# A minibinder against the Fictibacillus YjfA family protein

The target is the YjfA family protein from Fictibacillus. All structures and binding effects given here are computed predictions, not measurements.

Target sequence: MRWSTGCSKDARTVRSVDIVCEETDLVRGEVYIRHSNKCHASWAQVYFGFPLEKGETGNAEIRQFDSHKIFMRLYDCASPGGNGKVSPGQLSCYSAMVNNPAGNYARAQGVWSKNGIYFWGFGNTSYY

Starting binder sequence: MIEKIVQYYFDLLEEATRKEVEKIYDGFLEVLFELAKEGNKEQFEKYLDEMHKRVMEKSEELN

Predicted structure:
């Protein structure tokens, strides 16, 4: 496969929010919108400060909107083009790209969960 | 009962307009997360994965 369309070369983080555990208010990780001006594209990435433990799962989701902020589609780490949800022993995952040219919008959501006693958390970015 | 609640949201999504999809999905997530506090995590994740698949399919239909 051709190594990347070149989109990762000019990618930058344009939005970032903490993923906060609902039960404890503690930050578990962060979700980002990554954006390439060259490709007019955005995607979501989550990063957890230390590897997930047994029973934990993490995910990132990117949402695409038109110029009127009407929802168009979403992808998560498990969708084609992503690298899979975050499993125990891992720190991060990313979604496929959505188109996001000037005048359009994207938002990202990060999700974390822990088995046993159900703990969960999420972070939602503003529009980019 | 969780099964009926899940089916209600699946039915709403089936008839959704483009403007309604995100609201239905977010509403589903909110309810599912609250119910998951009392339920089996495996069942919760299975319904979440199914809803995500349906939203992706509906989005392809509407775009």
């Amino acid at each position: 496969m051709r190594w990347s369309t070149g989109c990762s070369k000019d990618a930058r983080t344009v939005r970032s929010v903490d993923i906060v555990c609902e039960e404890t208010d503690l930050v578990r990780g962060e979700v980002y919108i990554r954006h390439s001006n060259k490709c007019h594209a955005s995607w979501a990435q989550v990063y957890f400060g230390f590897p997930l433990e047994k029973g934990e799962t993490g995910n990132a989701e990117i949402r695409q909107f038109d110029s009127h902020k009407i929802f168009m589609r979403l992808y998560d780490c498990a969708s084609p083009g992503g690298n899979g949800k975050v499993s125990p022993g891992q720190l991060s995952c990313y979604s496929a790209m959505v188109n996001n040219p000037a005048g359009n919008y994207a938002r990202a959501q990060g999700v974390w969960s822990k088995n046993g006693i159900y703990f969960w958390g999420f972070g939602n970015t503003s529009y980019y | 009962m969780i099964e009926k609640i899940v089916q209600y949201y699946f039915d709403l999504l089936e008839e959704a307009t483009r403007k309604e999809v995100e609201k239905i999905y977010d509403g589903f997530l909110e309810v599912l997360f609250e119910l998951a506090k009392e339920g089996n995590k495996e069942q919760f994740e299975k319904y979440l994965d199914e809803m995500h698949k349906r939203v992706m399919e509906k989005s392809e239909e509407l775009n």

## The middle of helix 3

For the binder in complex with the target, the Leu48 to Thr variant was predicted to be a strongly affinity-reducing change, so the starting design stayed the incumbent. Leu48 had no steady contact with the target, and the model could not place Thr48 with any confidence. The contacts therefore do not explain the size of the drop.

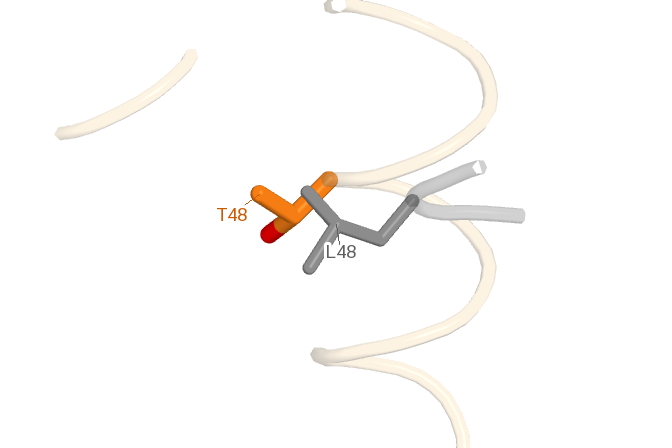
Close-up of Leu48 to Thr, with the old side chain in gray, the new one in orange and target residues in blue where present; none is close enough to be drawn here. Throughout, dashed lines are the polar contacts of just the one model drawn; only those that persist from model to model count as bonds in the text.

## Helix 2 against Phe71, and the start of helix 3

The next round paired Val21 to Ile with Phe44 to Ser, and the pair was predicted to weaken binding to the target; the incumbent stood. On helix 2, Ile21 kept Val21's contact with the target's Phe71. At the start of helix 3, Phe44 had no steady target contact, and Ser44 only grazed the target's Ile117. Losing a large hydrophobic side chain at 44 may have hurt packing inside the binder, but the two edits were not separated.

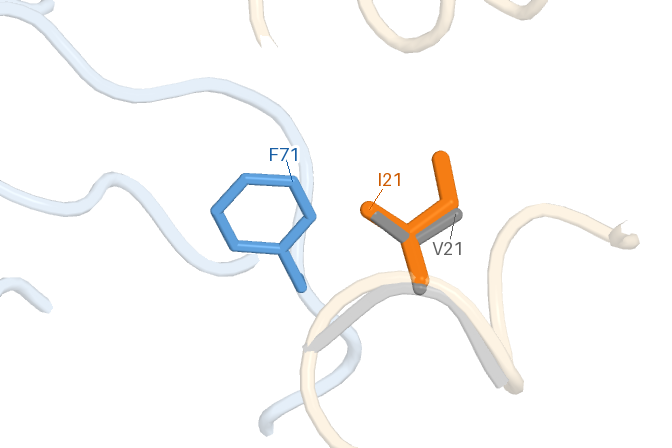
Close-up of Val21 to Ile beside the target's Phe71.

## The Trp120 and Leu74 contacts

The predicted interaction between the target and the variant carrying Phe33 to Lys and His52 to Leu benefited, and this variant became the incumbent. On helix 2, Phe33 had packed on the target's Trp120; Lys33 covered both Trp120 and Phe122. On helix 3, His52 had packed on the target's Leu74 and Asp76, while Leu52 made only light contact there and with Glu61. The binder's Met56 also moved onto Leu74. Lysine's long hydrocarbon chain can lie against aromatic rings, which may have helped, though neither edit was tested alone.

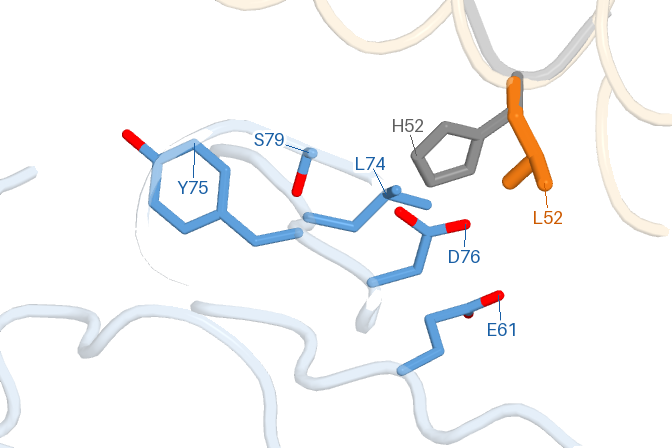
Close-up of His52 to Leu, with the target's Glu61, Leu74, Tyr75, Asp76 and Ser79.

The variant with Glu22 to Gln and Leu52 to Tyr was predicted to engage the target much less strongly than the incumbent did, and was dropped. The binder's Glu22, on helix 2, had formed salt bridges with the target's Arg63 and Arg107. Gln22 kept the packing on Phe65 and Phe71 but lost both bridges, as expected of a side chain without charge. Tyr52 packed more firmly on Leu74 and Asp76 than Leu52 had. The loss of charge at 22 is a plausible cause, but the pair leaves it unproven.

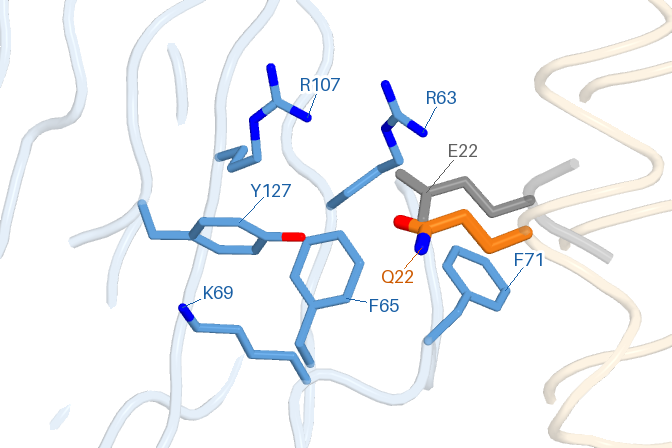
Close-up of Glu22 to Gln, with the target's Arg63, Phe65, Lys69, Phe71, Arg107 and Tyr127.

## The Ile70 to Met72 stretch

For the binder in complex with the target, the variant with Lys19 to Glu and Leu32 to Ala was predicted to be a roughly affinity-neutral change, and the incumbent stayed. Both edits lie on helix 2. Glu19 packed on the target's Ile70 just as Lys19 had; since Ile70 is uncharged, the sign of the charge opposite it may matter little. Leu32 had no steady target contact, and Ala32 only brushed Ile117 and Trp120.

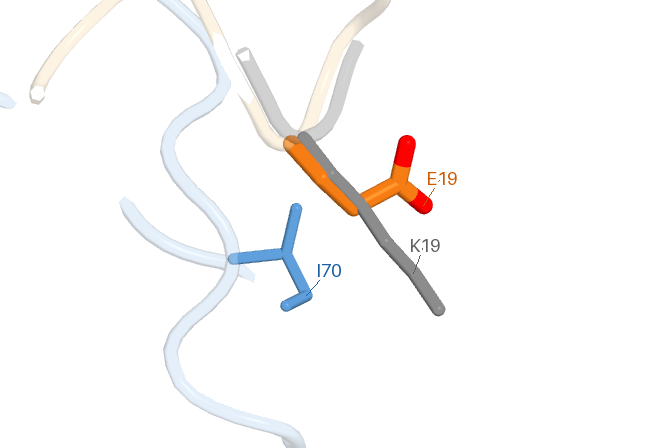
Close-up of Lys19 to Glu beside the target's Ile70.

Arg18 to Leu, near the start of helix 2, was predicted to leave binding to the target about unchanged, so it was not carried forward. Arg18 had packed on the target's Ile70; Leu18 packed on Phe71 and Met72 instead. The binder's Glu45 gained a hydrogen bond to Ser113, while Val55 lost Phe71 and Asn63 lost Met72. These gains and losses may simply have offset each other.

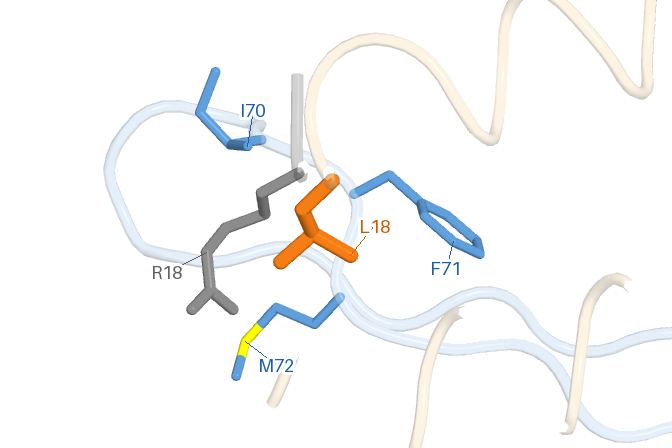
Close-up of Arg18 to Leu, with the target's Ile70, Phe71 and Met72.

## Charges at positions 33, 56 and 60

The predicted interaction between the target and the variant carrying Lys33 to Asp and Glu60 to Asp suffered badly, and the incumbent stayed. Lys33 had packed on the target's Trp120 and Phe122, and Glu60, near the end of helix 3, had held a salt bridge with Arg73. Neither new aspartate could be placed confidently. Aspartate is too short to cover the two aromatics as lysine did, a likely part of the loss, though the edits came together.

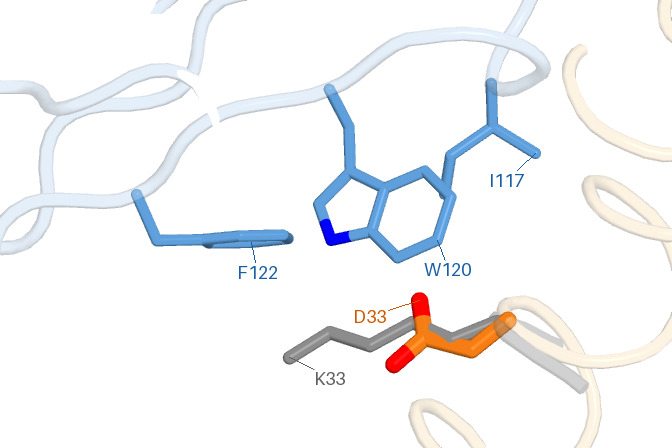
Close-up of Lys33 to Asp, laid onto the earlier design's pose, with the target's Ile117, Trp120 and Phe122.

The variant with Arg18 to Leu and Met56 to Lys was predicted to engage the target more strongly than the incumbent did, and it took over. Leu18 again packed on the target's Phe71 and Met72. On helix 3, Met56 had packed on Leu74, Tyr75 and Ser79; Lys56 kept Leu74 and added a salt bridge with Asp76. Arg18 to Leu alone had come out about level, so the gain probably came from Lys56, alone or in combination, with its positive charge meeting an acidic residue.

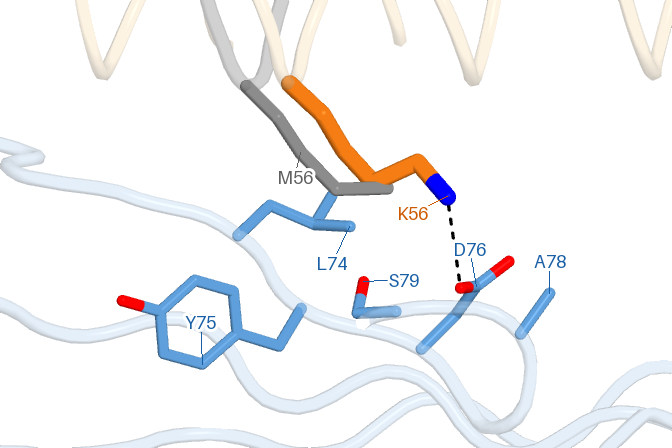
Close-up of Met56 to Lys, with the target's Leu74, Tyr75, Asp76, Ala78 and Ser79.

## Position 48 and the loop lysine

For the binder in complex with the target, the Leu48 to Thr variant, now built on the updated incumbent, was predicted to be an affinity-enhancing change and became the new incumbent. Leu48 now packed on the target's Trp120, and Thr48 did too. Elsewhere, the binder's Lys41, in the loop between helices 2 and 3, gained a salt bridge with the target's Glu23, which may account for some of the gain. The same edit had looked harmful in the starting design, so its effect seems to depend on the surrounding residues.

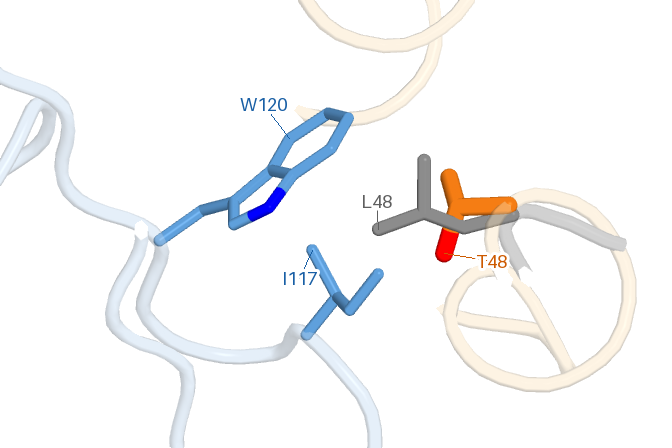
Close-up of Leu48 to Thr, with the target's Ile117 and Trp120.

## Helix 3 along Thr57, Gly116 and Arg73

Glu45 to Tyr together with Glu60 to Leu was predicted to weaken binding to the target greatly, and the incumbent stayed. Glu45 had hydrogen-bonded to the target's Thr57 and packed on Gly116 and Ile117; Tyr45 packed only on Ser113. Glu60 had bridged to Arg73 and hydrogen-bonded to Tyr75, whereas Leu60, which has no charge to offer Arg73, made no steady contact. Lys41 also lost its bonds to Glu23 and to the backbone of Tyr118. The shares of the two edits are unknown.

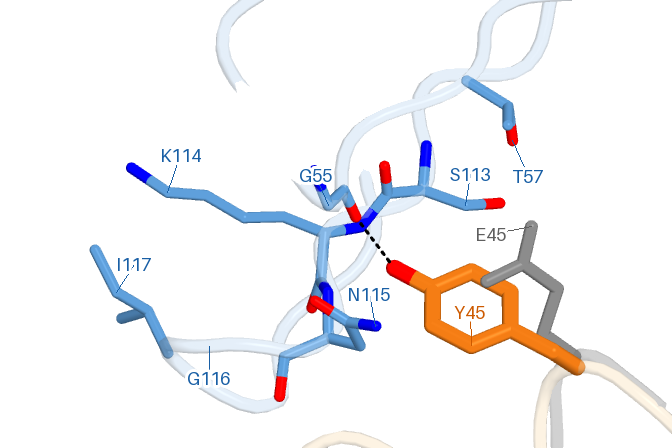
Close-up of Glu45 to Tyr, with the target's Gly55, Thr57, Ser113, Lys114, Asn115, Gly116 and Ile117.

## Trp120 and Asp76 together

The predicted interaction between the target and the variant carrying Leu32 to Ala and Lys56 to Ile was about unaffected, and the incumbent stayed. Ala32 still packed on the target's Trp120. Ile56 still packed on Leu74 and Asp76 but, being uncharged, lost the salt bridge with Asp76. Glu60 lost its bridge to Arg73 as well. The contacts do not explain why the prediction held level despite these losses.

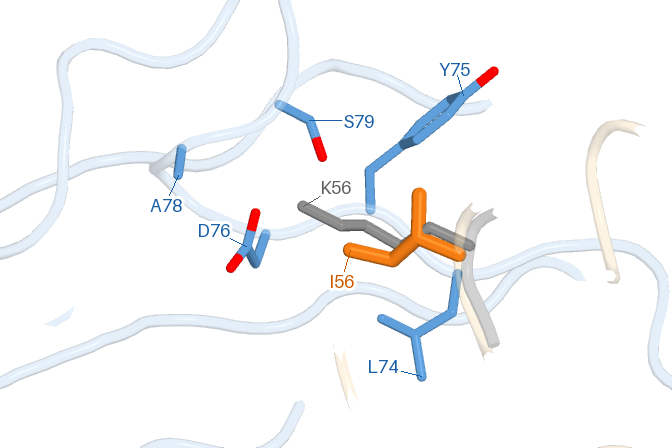
Close-up of Lys56 to Ile, with the target's Leu74, Tyr75, Asp76, Ala78 and Ser79.

## The helix 2 backbone and the acids of helix 3

The variant with Ala36 to Gly and Glu60 to Asp was predicted to engage the target less strongly than the incumbent did, and was dropped. Ala36, on helix 2, had no steady target contact, and Gly36 only skimmed Ile117. Asp60 kept the salt bridge with the target's Arg73 but lost the hydrogen bond to Tyr75. Lys41 lost its bonds to Glu23 and Tyr118. Glycine tends to loosen helices, which may have contributed.

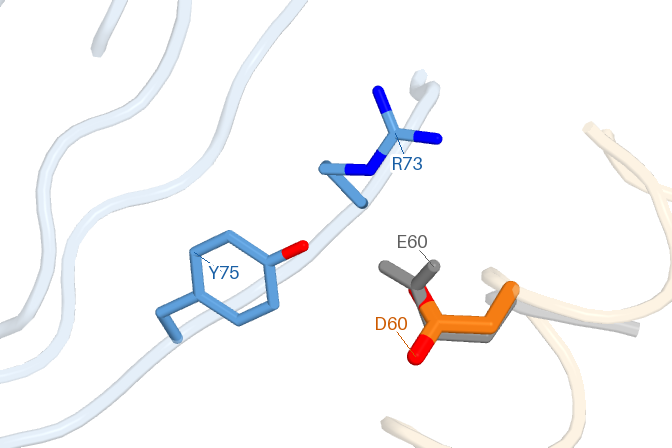
Close-up of Glu60 to Asp, with the target's Arg73 and Tyr75.

For the binder in complex with the target, the variant with Glu45 to Gln and Glu60 to Asp was predicted to be a roughly affinity-neutral change, and the incumbent stayed. Gln45 swapped the hydrogen bond to the target's Thr57 for one to Ser113 and still packed on Gly116. Asp60 touched Arg73 and Tyr75 only lightly, and Lys41 lost its bridge to Glu23. Gln45's ability to keep hydrogen bonding may have limited the damage.

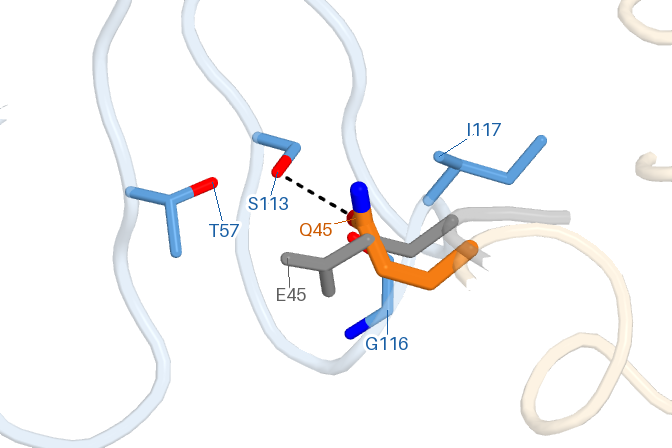
Close-up of Glu45 to Gln, with the target's Thr57, Ser113, Gly116 and Ile117.

Asp49 to Glu with Glu60 to Asp was predicted to weaken binding to the target, leaving the incumbent in place. On helix 3, Glu49 kept Asp49's salt bridge with the target's Lys85. Asp60 again made only slight contact with Arg73 and Tyr75, and Lys41 lost its bonds to Glu23 and Tyr118. Asp60 had been tolerated beside Gln45, so it may not be the whole cause, but the contacts do not settle the matter.

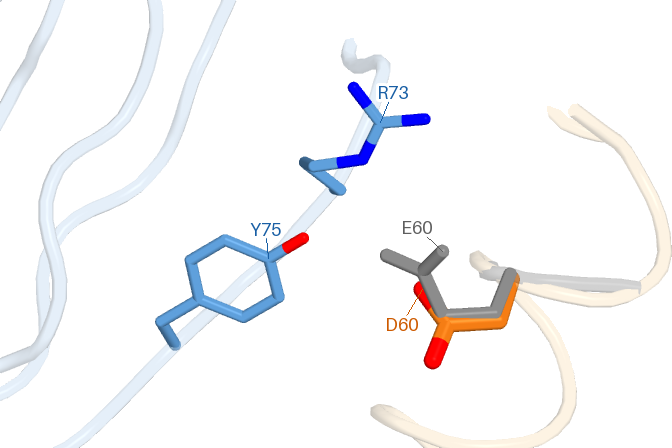
Close-up of Glu60 to Asp in the variant that also carries Asp49 to Glu, with the target's Arg73 and Tyr75.

The predicted interaction between the target and the Ala36 to Gly variant, this time a single edit, suffered, and the incumbent stayed. Neither residue had a steady target contact, though Lys41 lost its salt bridge with Glu23. The likeliest reason is indirect: glycine makes a helix more flexible, which could disturb the side chains it positions.

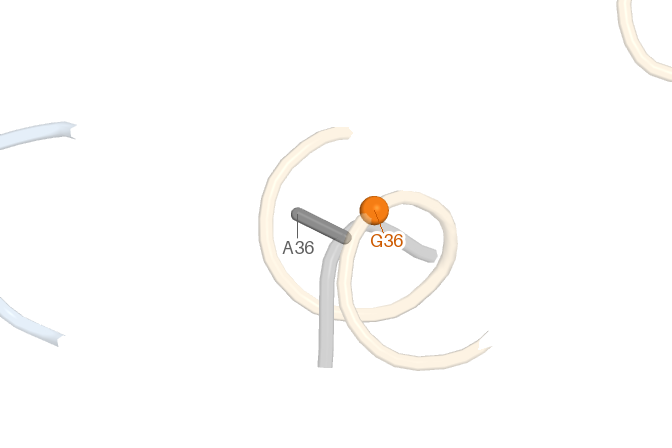
Close-up of Ala36 to Gly; no target residue is close enough to be drawn.

## Leu74 and Asp76 on helix 3

The variant with Leu52 to His and Lys56 to Met was predicted to engage the target much less strongly than the incumbent did, and was dropped. His52 kept the packing on the target's Leu74 and Asp76. Met56 packed only on Tyr75, giving up the salt bridge with Asp76. That loss alone is a poor explanation, since Ile56 had lost the same bridge in a variant that came out level. Contacts to Glu61, Trp120 and the target's Glu22 also disappeared, and the pair was not separated.

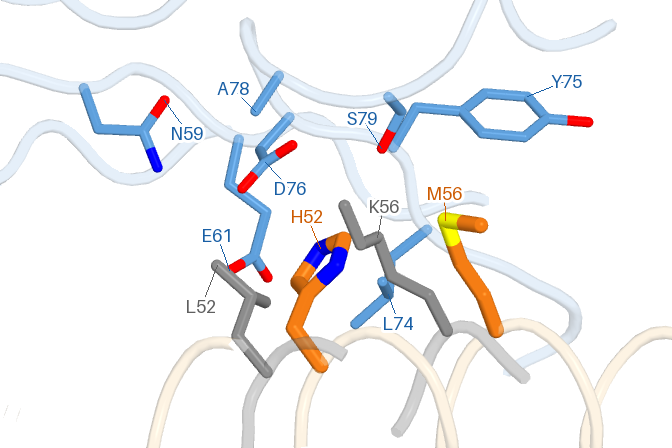
Close-up of Lys56 to Met and Leu52 to His, with the target's Asn59, Glu61, Leu74, Tyr75, Asp76, Ala78 and Ser79.

## The loop between helices 2 and 3

For the binder in complex with the target, the variant with Lys41 to Leu and Glu42 to Asp was predicted to be an affinity-reducing change, and the incumbent stayed. Lys41 had bridged to the target's Glu23 and hydrogen-bonded to the backbone of Tyr118. Leu41, which can do neither, only skimmed Ile117. Glu42 had no steady contact, and Asp42 made just a slight one with Ile117. Leu32 and Thr48 also came off Trp120. Losing the lysine is the likelier cause, though not an isolated one.

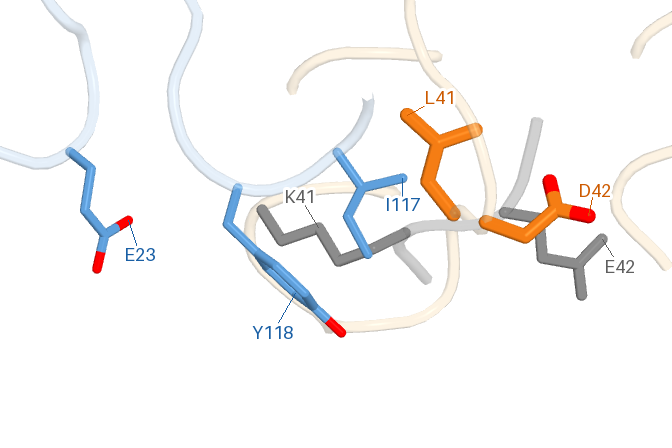
Close-up of Lys41 to Leu and Glu42 to Asp, with the target's Glu23, Ile117 and Tyr118.

## The overall best design

The best design was the incumbent carrying Arg18 to Leu, Phe33 to Lys, Leu48 to Thr, His52 to Leu and Met56 to Lys. It was predicted to bind far more strongly than the starting design.

Final binder sequence: MIEKIVQYYFDLLEEATLKEVEKIYDGFLEVLKELAKEGNKEQFEKYTDEMLKRVKEKSEELN

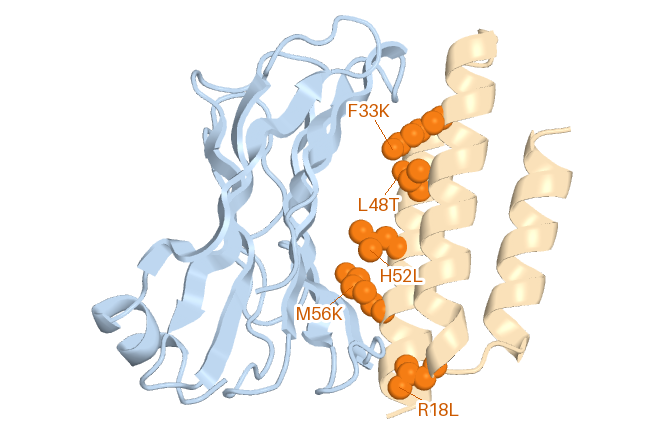
The whole final complex, with the target in pale blue, the binder in pale orange and the side chains that differ from the start as orange spheres.

## What this target wants from a binder

The predictions favor a binder that matches the target's charges around a hydrophobic and aromatic surface. On helix 2, an acid at 22 suits Arg63 and Arg107, and the neutral glutamine appeared only in a much weaker pair. Asp26 and Tyr25, which reach Arg63 and Glu61, were never varied. Position 33 favors a long lysine over Trp120 and Phe122, while a short acid there came with a large loss. Positions 18 and 19 look more forgiving.

In the loop, Lys41 is worth keeping for Glu23 and Tyr118. On helix 3, Thr48 suits the final setting but not the original one. Leu52 and Lys56 face Leu74 and Asp76; lysine was part of a gain at 56, yet isoleucine appeared in a level pair, so the charge there is helpful at most, not proven essential. Position 45 seems to want a polar side chain, and Asp49 pairs with Lys85. Glu60 reaches Arg73 and Tyr75 better than aspartate does, though one pair with aspartate held level.

The clearest thing to avoid is glycine at 36, which was predicted to hurt even alone and without any target contact to lose. The other warnings rest on paired edits and deserve single-edit tests.